# Single substitutions in a minibinder against endoribonuclease YbeY

The target was endoribonuclease YbeY from Candidatus Cloacimonadota.

Target sequence: MNYLDFNLVNNTEYEVNENLLLSCAKKILKEELPGKRVELNLLLCDDTVMQNYNRTFRGDDSVTDVLCFNYYDSILETEDKAFPSLYCDIIIDIKQLERQKGTKSMENELIEIFIHSLLHALGYDHIKLEDRLLMEEKEKQYINKIVGDKTSG

Starting binder sequence: SLNYDKLSEEDKELIKELAEAVAELDKKLDALEEKKGEMSEEEFKEKRKEILKEYAEETKELFEEFKKRRISDILIMRTIKVLRRKRQ

In silico complex, binder last:
Amino acid sequence: MNYLDFNLVNNTEYEVNENLLLSCAKKILKEELPGKRVELNLLLCDDTVMQNYNRTFRGDDSVTDVLCFNYYDSILETEDKAFPSLYCDIIIDIKQLERQKGTKSMENELIEIFIHSLLHALGYDHIKLEDRLLMEEKEKQYINKIVGDKTSG
Amino acid sequence: SLNYDKLSEEDKELIKELAEAVAELDKKLDALEEKKGEMSEEEFKEKRKEILKEYAEETKELFEEFKKRRISDILIMRTIKVLRRKRQ
Repeated sequence: MNYLDFNLVNNTEYEVNENLLLSCAKKILKEELPGKRVELNLLLCDDTVMQNYNRTFRGDDSVTDVLCFNYYDSILETEDKAFPSLYCDIIIDIKQLERQKGTKSMENELIEIFIHSLLHALGYDHIKLEDRLLMEEKEKQYINKIVGDKTSG
Repeated sequence: SLNYDKLSEEDKELIKELAEAVAELDKKLDALEEKKGEMSEEEFKEKRKEILKEYAEETKELFEEFKKRRISDILIMRTIKVLRRKRQ
């Protein structure tokens, strides 16, 4: 069982299913970081706010669909159990998701971006082909588990 | 954490320093935008890139300090918004 501190801020008019996001995070973290402490902060925003984040923190005034800031330090996990094993901020631009989702529902697009971001925060990457294929397999696994449950209910 | 009450007075002073740098960045970018019609598109892009680079260099050590203190970027931005309102 994980000790999960999940904080969601919705700065948009999109009606987010918070319980779905929490359930998704719990399922992933149970498998990927069993028994670990996690702090996860999620902000849903628009283009203006995303541009401000990009500009302030990266010196780049464009927009993107997601920014992920991982503050995890594995040395602190082993020496100071008061700090979380994963400490992550995820910022998602809802307007950009609306533009890129194609035929998907907004809810499915958001879940997929959230899963992708959380896997990156856990240390998965897609630079080498071998690593990319593993990450894509994990993404599909969690997407199918979460989206499949939704559509079957 | 997104808990504002966890910010020490020193943390708040560091965020105030960033807020001042962001305000100066905004001022420089606005001034450049007003001159857009007086230069080529390539000149405008290069000057904008220089302004953003200067900002990044000015704030580099500040962001390293935020990371050591584990101050959430989301909380930093919310605090900057509050600080901007008080100056008006």

None of these binders was made or assayed, and all structures and effects on binding are computed predictions.

## 1. I to T at position 74

The starting binder served as the first template, the best design so far against which a candidate was compared. Its I74, in helix 3, packed against the target's N41, L43, Y53, D89 and I91. Substituting threonine was predicted to weaken binding, and the template was kept.

T74 only grazed Y53, D89 and I91. The binder also lost hydrogen bonds from S72 to target D89 and from D73 to target Y71, along with L2's packing on N41, although its R70 gained contact with Y71. Threonine was probably too small and polar to fill this partly hydrophobic site.

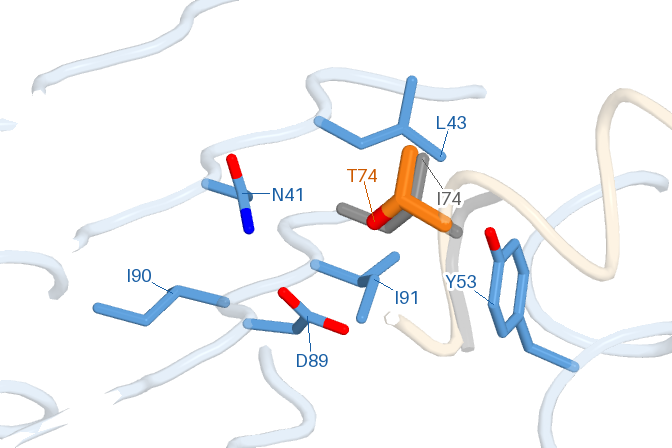
I to T at position 74, with the old side chain in gray, the new one in orange and target residues, including N41, L43, Y53, D89 and I91, in blue. Only one of the repeated predictions is pictured each time, with dashes for its possible hydrogen bonds; the discussion ignores those that don't recur across predictions.

## 2. R to Q at position 78

Binder R78, also in helix 3, made only marginal contact with target V9. The glutamine candidate was predicted to bind better and became the template.

Q78 was just as peripheral, while binder R70 lost its packing on target Y87 and I74 lost Y53. These contacts do not explain the gain.

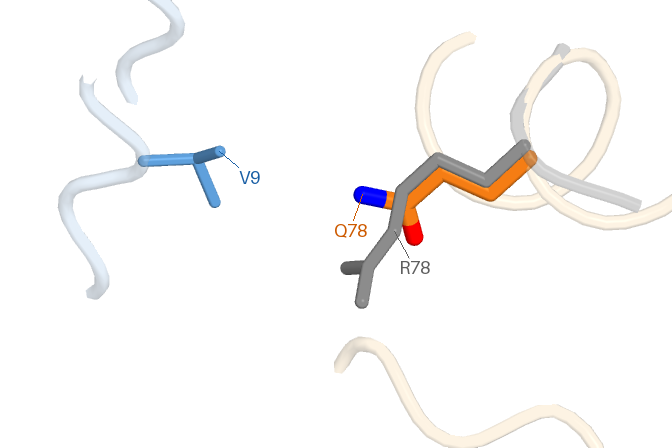
R to Q at position 78, shown with target V9.

## 3. L to F at position 25

In helix 1, binder L25 lay against target R55. Computed binding went down with phenylalanine, so leucine stayed.

F25 still packed on R55, and binder R70 picked up target Y72. Aromatic rings can stack well on arginine, but this one may have been too bulky for the space.

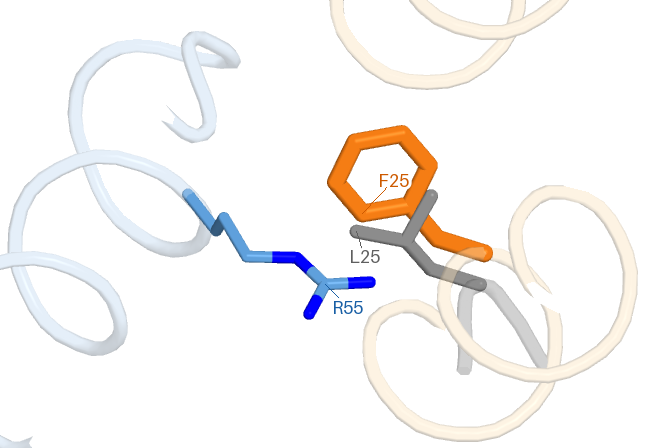
L to F at position 25, shown with target R55.

## 4. I to F at position 74

In the current template, I74 packed on the target's N41, L43, D89 and I91, and its backbone hydrogen-bonded to D89. Phenylalanine was predicted to impair binding severely and was not adopted.

The ring kept those packing partners and reached Y53, and binder R70 gained target Y72, but the backbone bond was lost. Together with the threonine result, this suggested a site suited to a medium-sized aliphatic side chain, where a ring may push the backbone out of place.

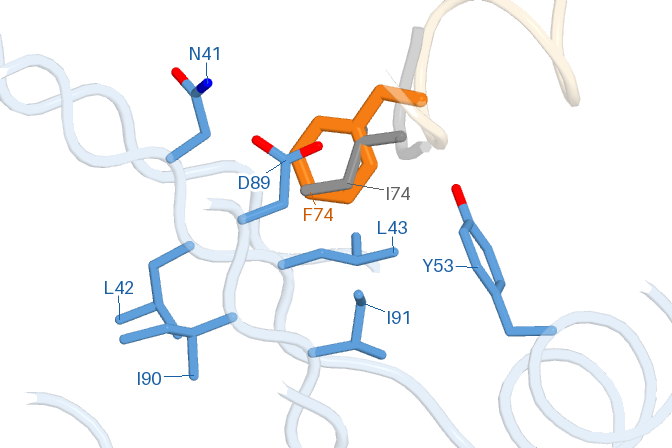
I to F at position 74, among target residues including N41, L43, Y53, D89 and I91.

## 5. I to A at position 71

Binder I71, in the loop before helix 3, scarcely touched target Y71. The alanine candidate was a much poorer predicted binder, leaving the template unchanged.

It could not be placed on the target with confidence, so its contacts were unknown. Isoleucine may have mattered mainly by holding the binder's loop in shape.

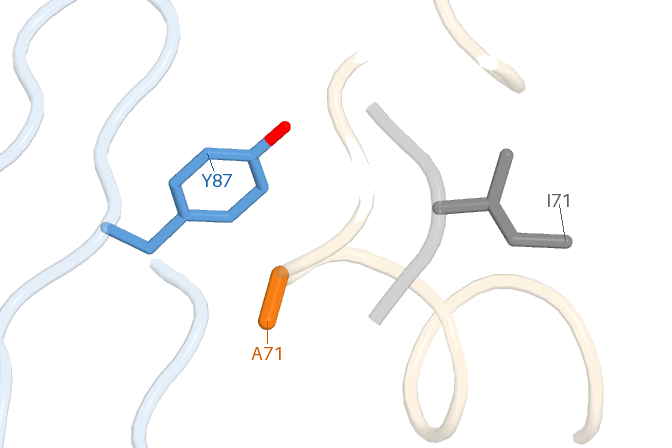
I to A at position 71, overlaid on the template's pose and shown with target Y87.

## 6. R to N at position 70

In the same loop, binder R70 only brushed target Y87 in the template. With asparagine, computed binding fell sharply, and arginine was retained.

N70 made faint contact with the target's Y71 and Y72. So small a change in contacts hardly explained the loss. However, arginine had reached several aromatic residues in other models, something a short side chain would probably do less well.

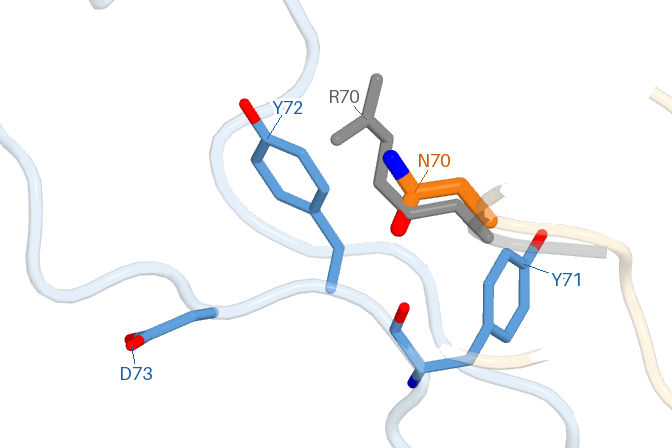
R to N at position 70, shown with the target's Y71, Y72 and D73.

## 7. I to L at position 71

This substitution replaced binder I71, which lay only lightly against target Y71, with its isomer. Leucine was predicted to weaken binding greatly and was discarded.

As with alanine, no reliable binding arrangement emerged. Since leucine preserves size and hydrophobicity, the loop may have depended on isoleucine's particular shape, which branches next to the backbone.

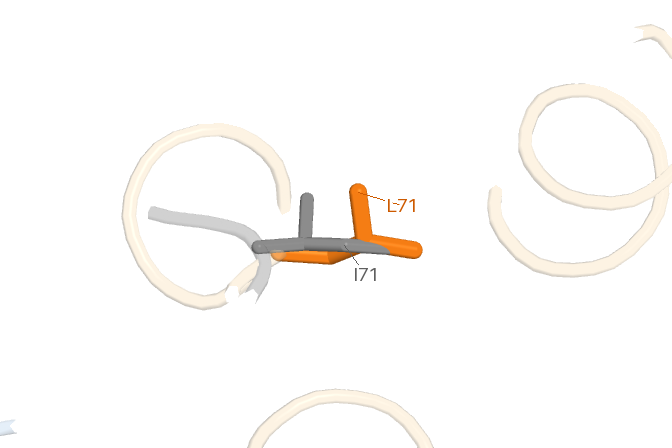
I to L at position 71, overlaid on the template's pose, with no target residue near enough to draw.

## 8. Y to F at position 55

Binder Y55, in helix 2, packed on target T56 and hydrogen-bonded to its backbone. Phenylalanine left computed binding essentially unchanged, and the template stood.

F55 kept the packing without the hydrogen bond, while binder R70 and D73 gained contact with target Y72 and Y71, respectively. The hydroxyl therefore appeared dispensable, unless those gains masked its loss.

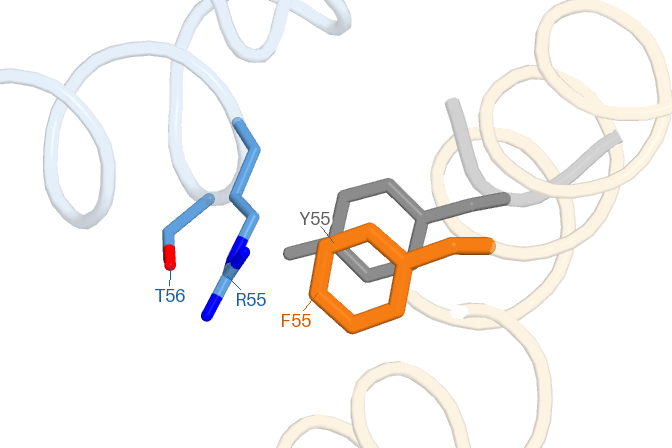
Y to F at position 55, shown with the target's R55 and T56.

## 9. D to Q at position 26

Binder D26, in helix 1, formed a salt bridge with target R55. The glutamine candidate was predicted to bind worse and was set aside.

Q26 still hydrogen-bonded to R55, but a neutral amide probably could not replace the attraction between opposite charges.

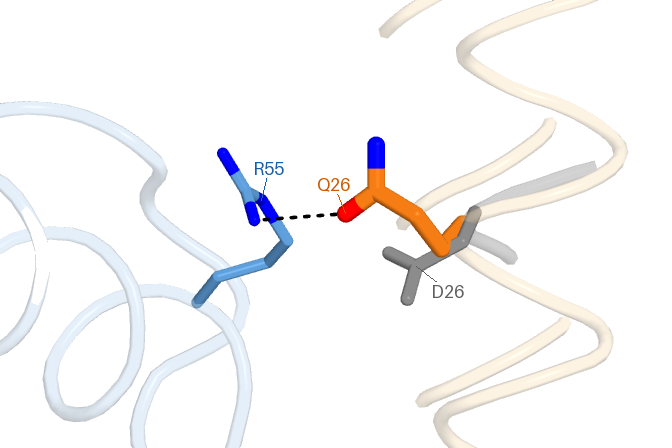
D to Q at position 26, shown with target R55.

## 10. S to G at position 72

The binder's loop residue S72 packed against target Y87 and hydrogen-bonded to D89. Computed binding dropped steeply with glycine, so serine remained.

The modelled complex was too uncertain to interpret. Glycine lacks a hydroxyl to offer D89 and makes loops more flexible, and either could have contributed.

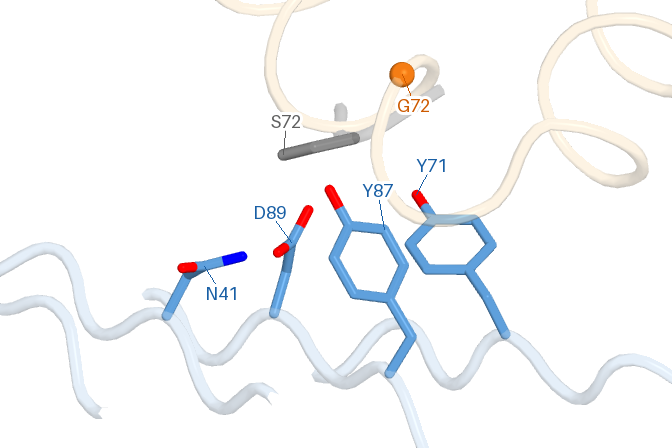
S to G at position 72, overlaid on the template's pose beside the target's N41, Y71, Y87 and D89.

## 11. S to V at position 72

Valine was next placed where binder S72 met the target's Y87 and D89. It was predicted to impair binding heavily and was not carried forward.

Again, the binder's placement was unreliable. Valine restricts the backbone whereas glycine frees it, so their shared lack of a hydroxyl for D89 was the simplest explanation for both results.

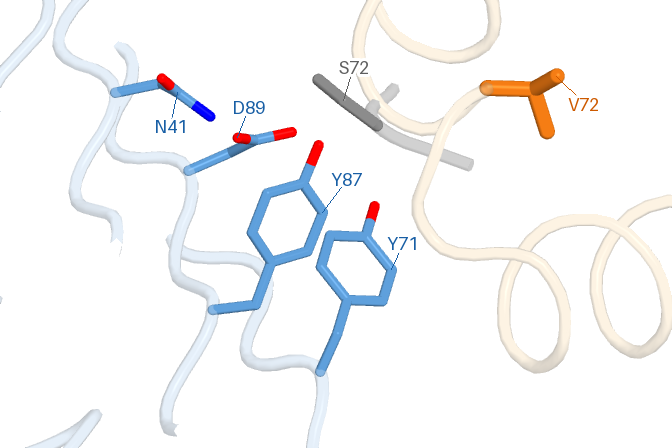
S to V at position 72, overlaid on the template's pose beside the target's N41, Y71, Y87 and D89.

## 12. L to V at position 18

Binder L18, in helix 1, lay just within reach of the target's T56 and F57. Valine was predicted to strengthen binding, and this candidate, which also carried Q78, became the template.

V18 grazed only T56, while binder R70 regained its packing on target Y87. The benefit may have been indirect, perhaps arising from a small shift in how the binder's helices fitted together.

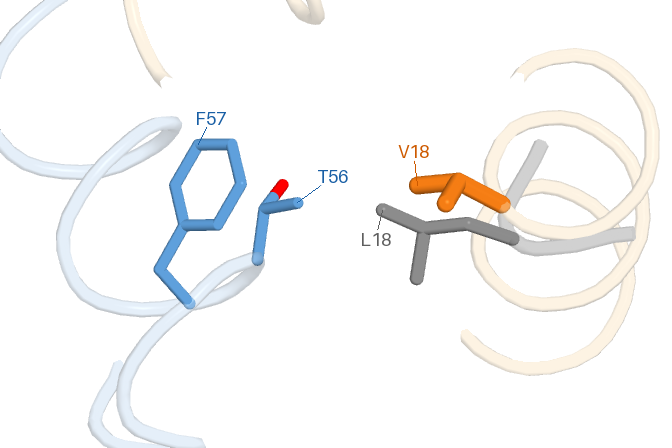
L to V at position 18, shown with the target's T56 and F57.

## 13. D to A at position 73

In helix 3, binder D73 packed on the target's F57, F69 and Y71. Its backbone hydrogen-bonded to Y71 and D89, and its side chain also bonded to Y71. Computed binding went up with alanine, which joined V18 and Q78 in the template.

A73 gave up the side-chain bond and the packing on Y71, but kept the backbone bonds and both phenylalanine contacts. Burying a carboxylate among aromatic rings and near the acidic D89 had probably cost more than its hydrogen bond returned.

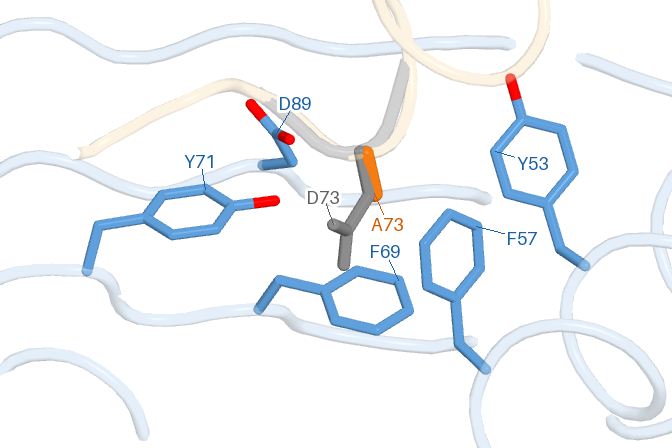
D to A at position 73, among the target's Y53, F57, F69, Y71 and D89.

## 14. E to D at position 61

Binder E61, in helix 2, had no consistent contact with the target. The aspartate candidate was predicted to bind about equally well and did not replace the template.

The new residue likewise made no lasting contact, as was reasonable for a substitution that preserved charge away from the interface.

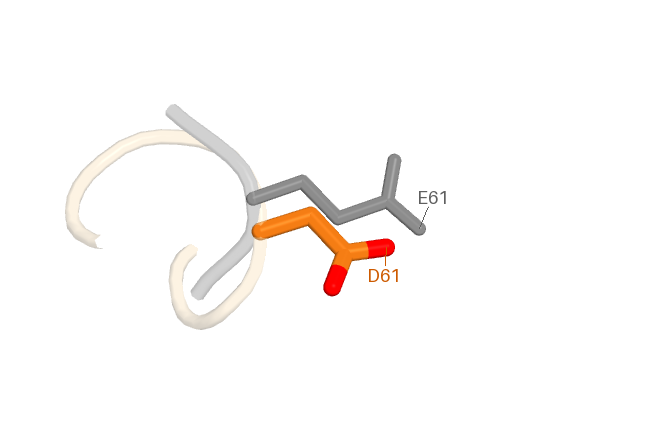
E to D at position 61, with no target residue near enough to draw.

## 15. I to E at position 76

Binder I76, in helix 3, rested against target F57. Glutamate made for a far poorer predicted binder, and isoleucine was kept.

No dependable complex was obtained. The substitution probably removed hydrophobic cover from F57 and put a charge in a nonpolar environment.

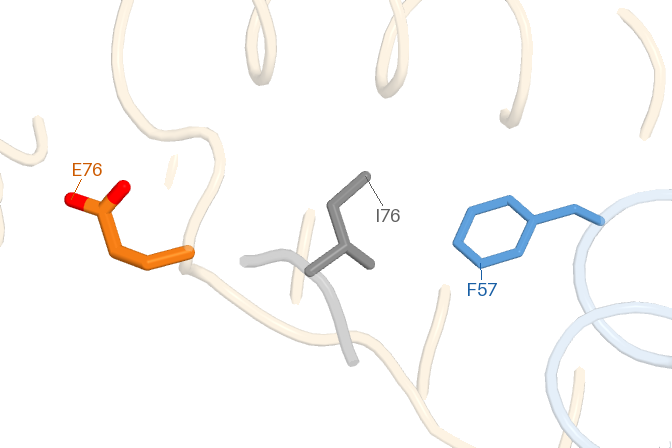
I to E at position 76, overlaid on the template's pose and shown with target F57.

## The final design and the target's preferences

The best design combined R to Q at position 78, L to V at position 18 and D to A at position 73. It was predicted to bind far better than the starting binder, with a confidently modelled interface.

Final binder sequence: SLNYDKLSEEDKELIKEVAEAVAELDKKLDALEEKKGEMSEEEFKEKRKEILKEYAEETKELFEEFKKRRISAILIMQTIKVLRRKRQ

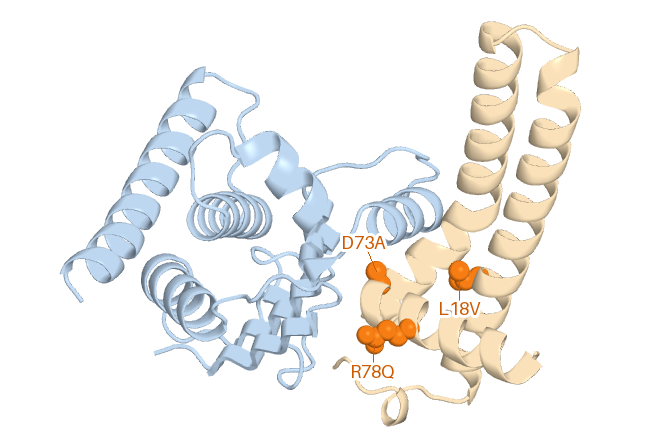
The final complex, with the target in pale blue, the binder in pale orange and side chains that differ from the start as orange spheres.

The predictions favored an interface centred on binder positions 70 to 77. In the loop, they favored a long arginine at 70, reaching the target's Y71, Y72, F83 and Y87, an isoleucine at 71 and a serine at 72 bonded to D89. In helix 3, they favored a small nonpolar residue at 73, with its backbone bonded to target Y71 and D89. Isoleucine was preferred at 74, against L43 and I91, and at 76, against F57. Binder M77 and F63 also covered the target's T56 and F57, although neither was varied.

Around the target's R55 and T56, the predictions favored leucine at binder position 25 and an acid at 26, even though that salt bridge was absent from the final model. Either tyrosine or phenylalanine served at 55. At the margins, valine at 18 and glutamine at 78 were preferred for less certain reasons.

The predictions argued against acidic side chains beside target F57, a smaller polar or bulky aromatic residue at binder position 74, and even conservative substitution in the loop. Extra contacts or hydrogen bonds did not in themselves mean better predicted binding.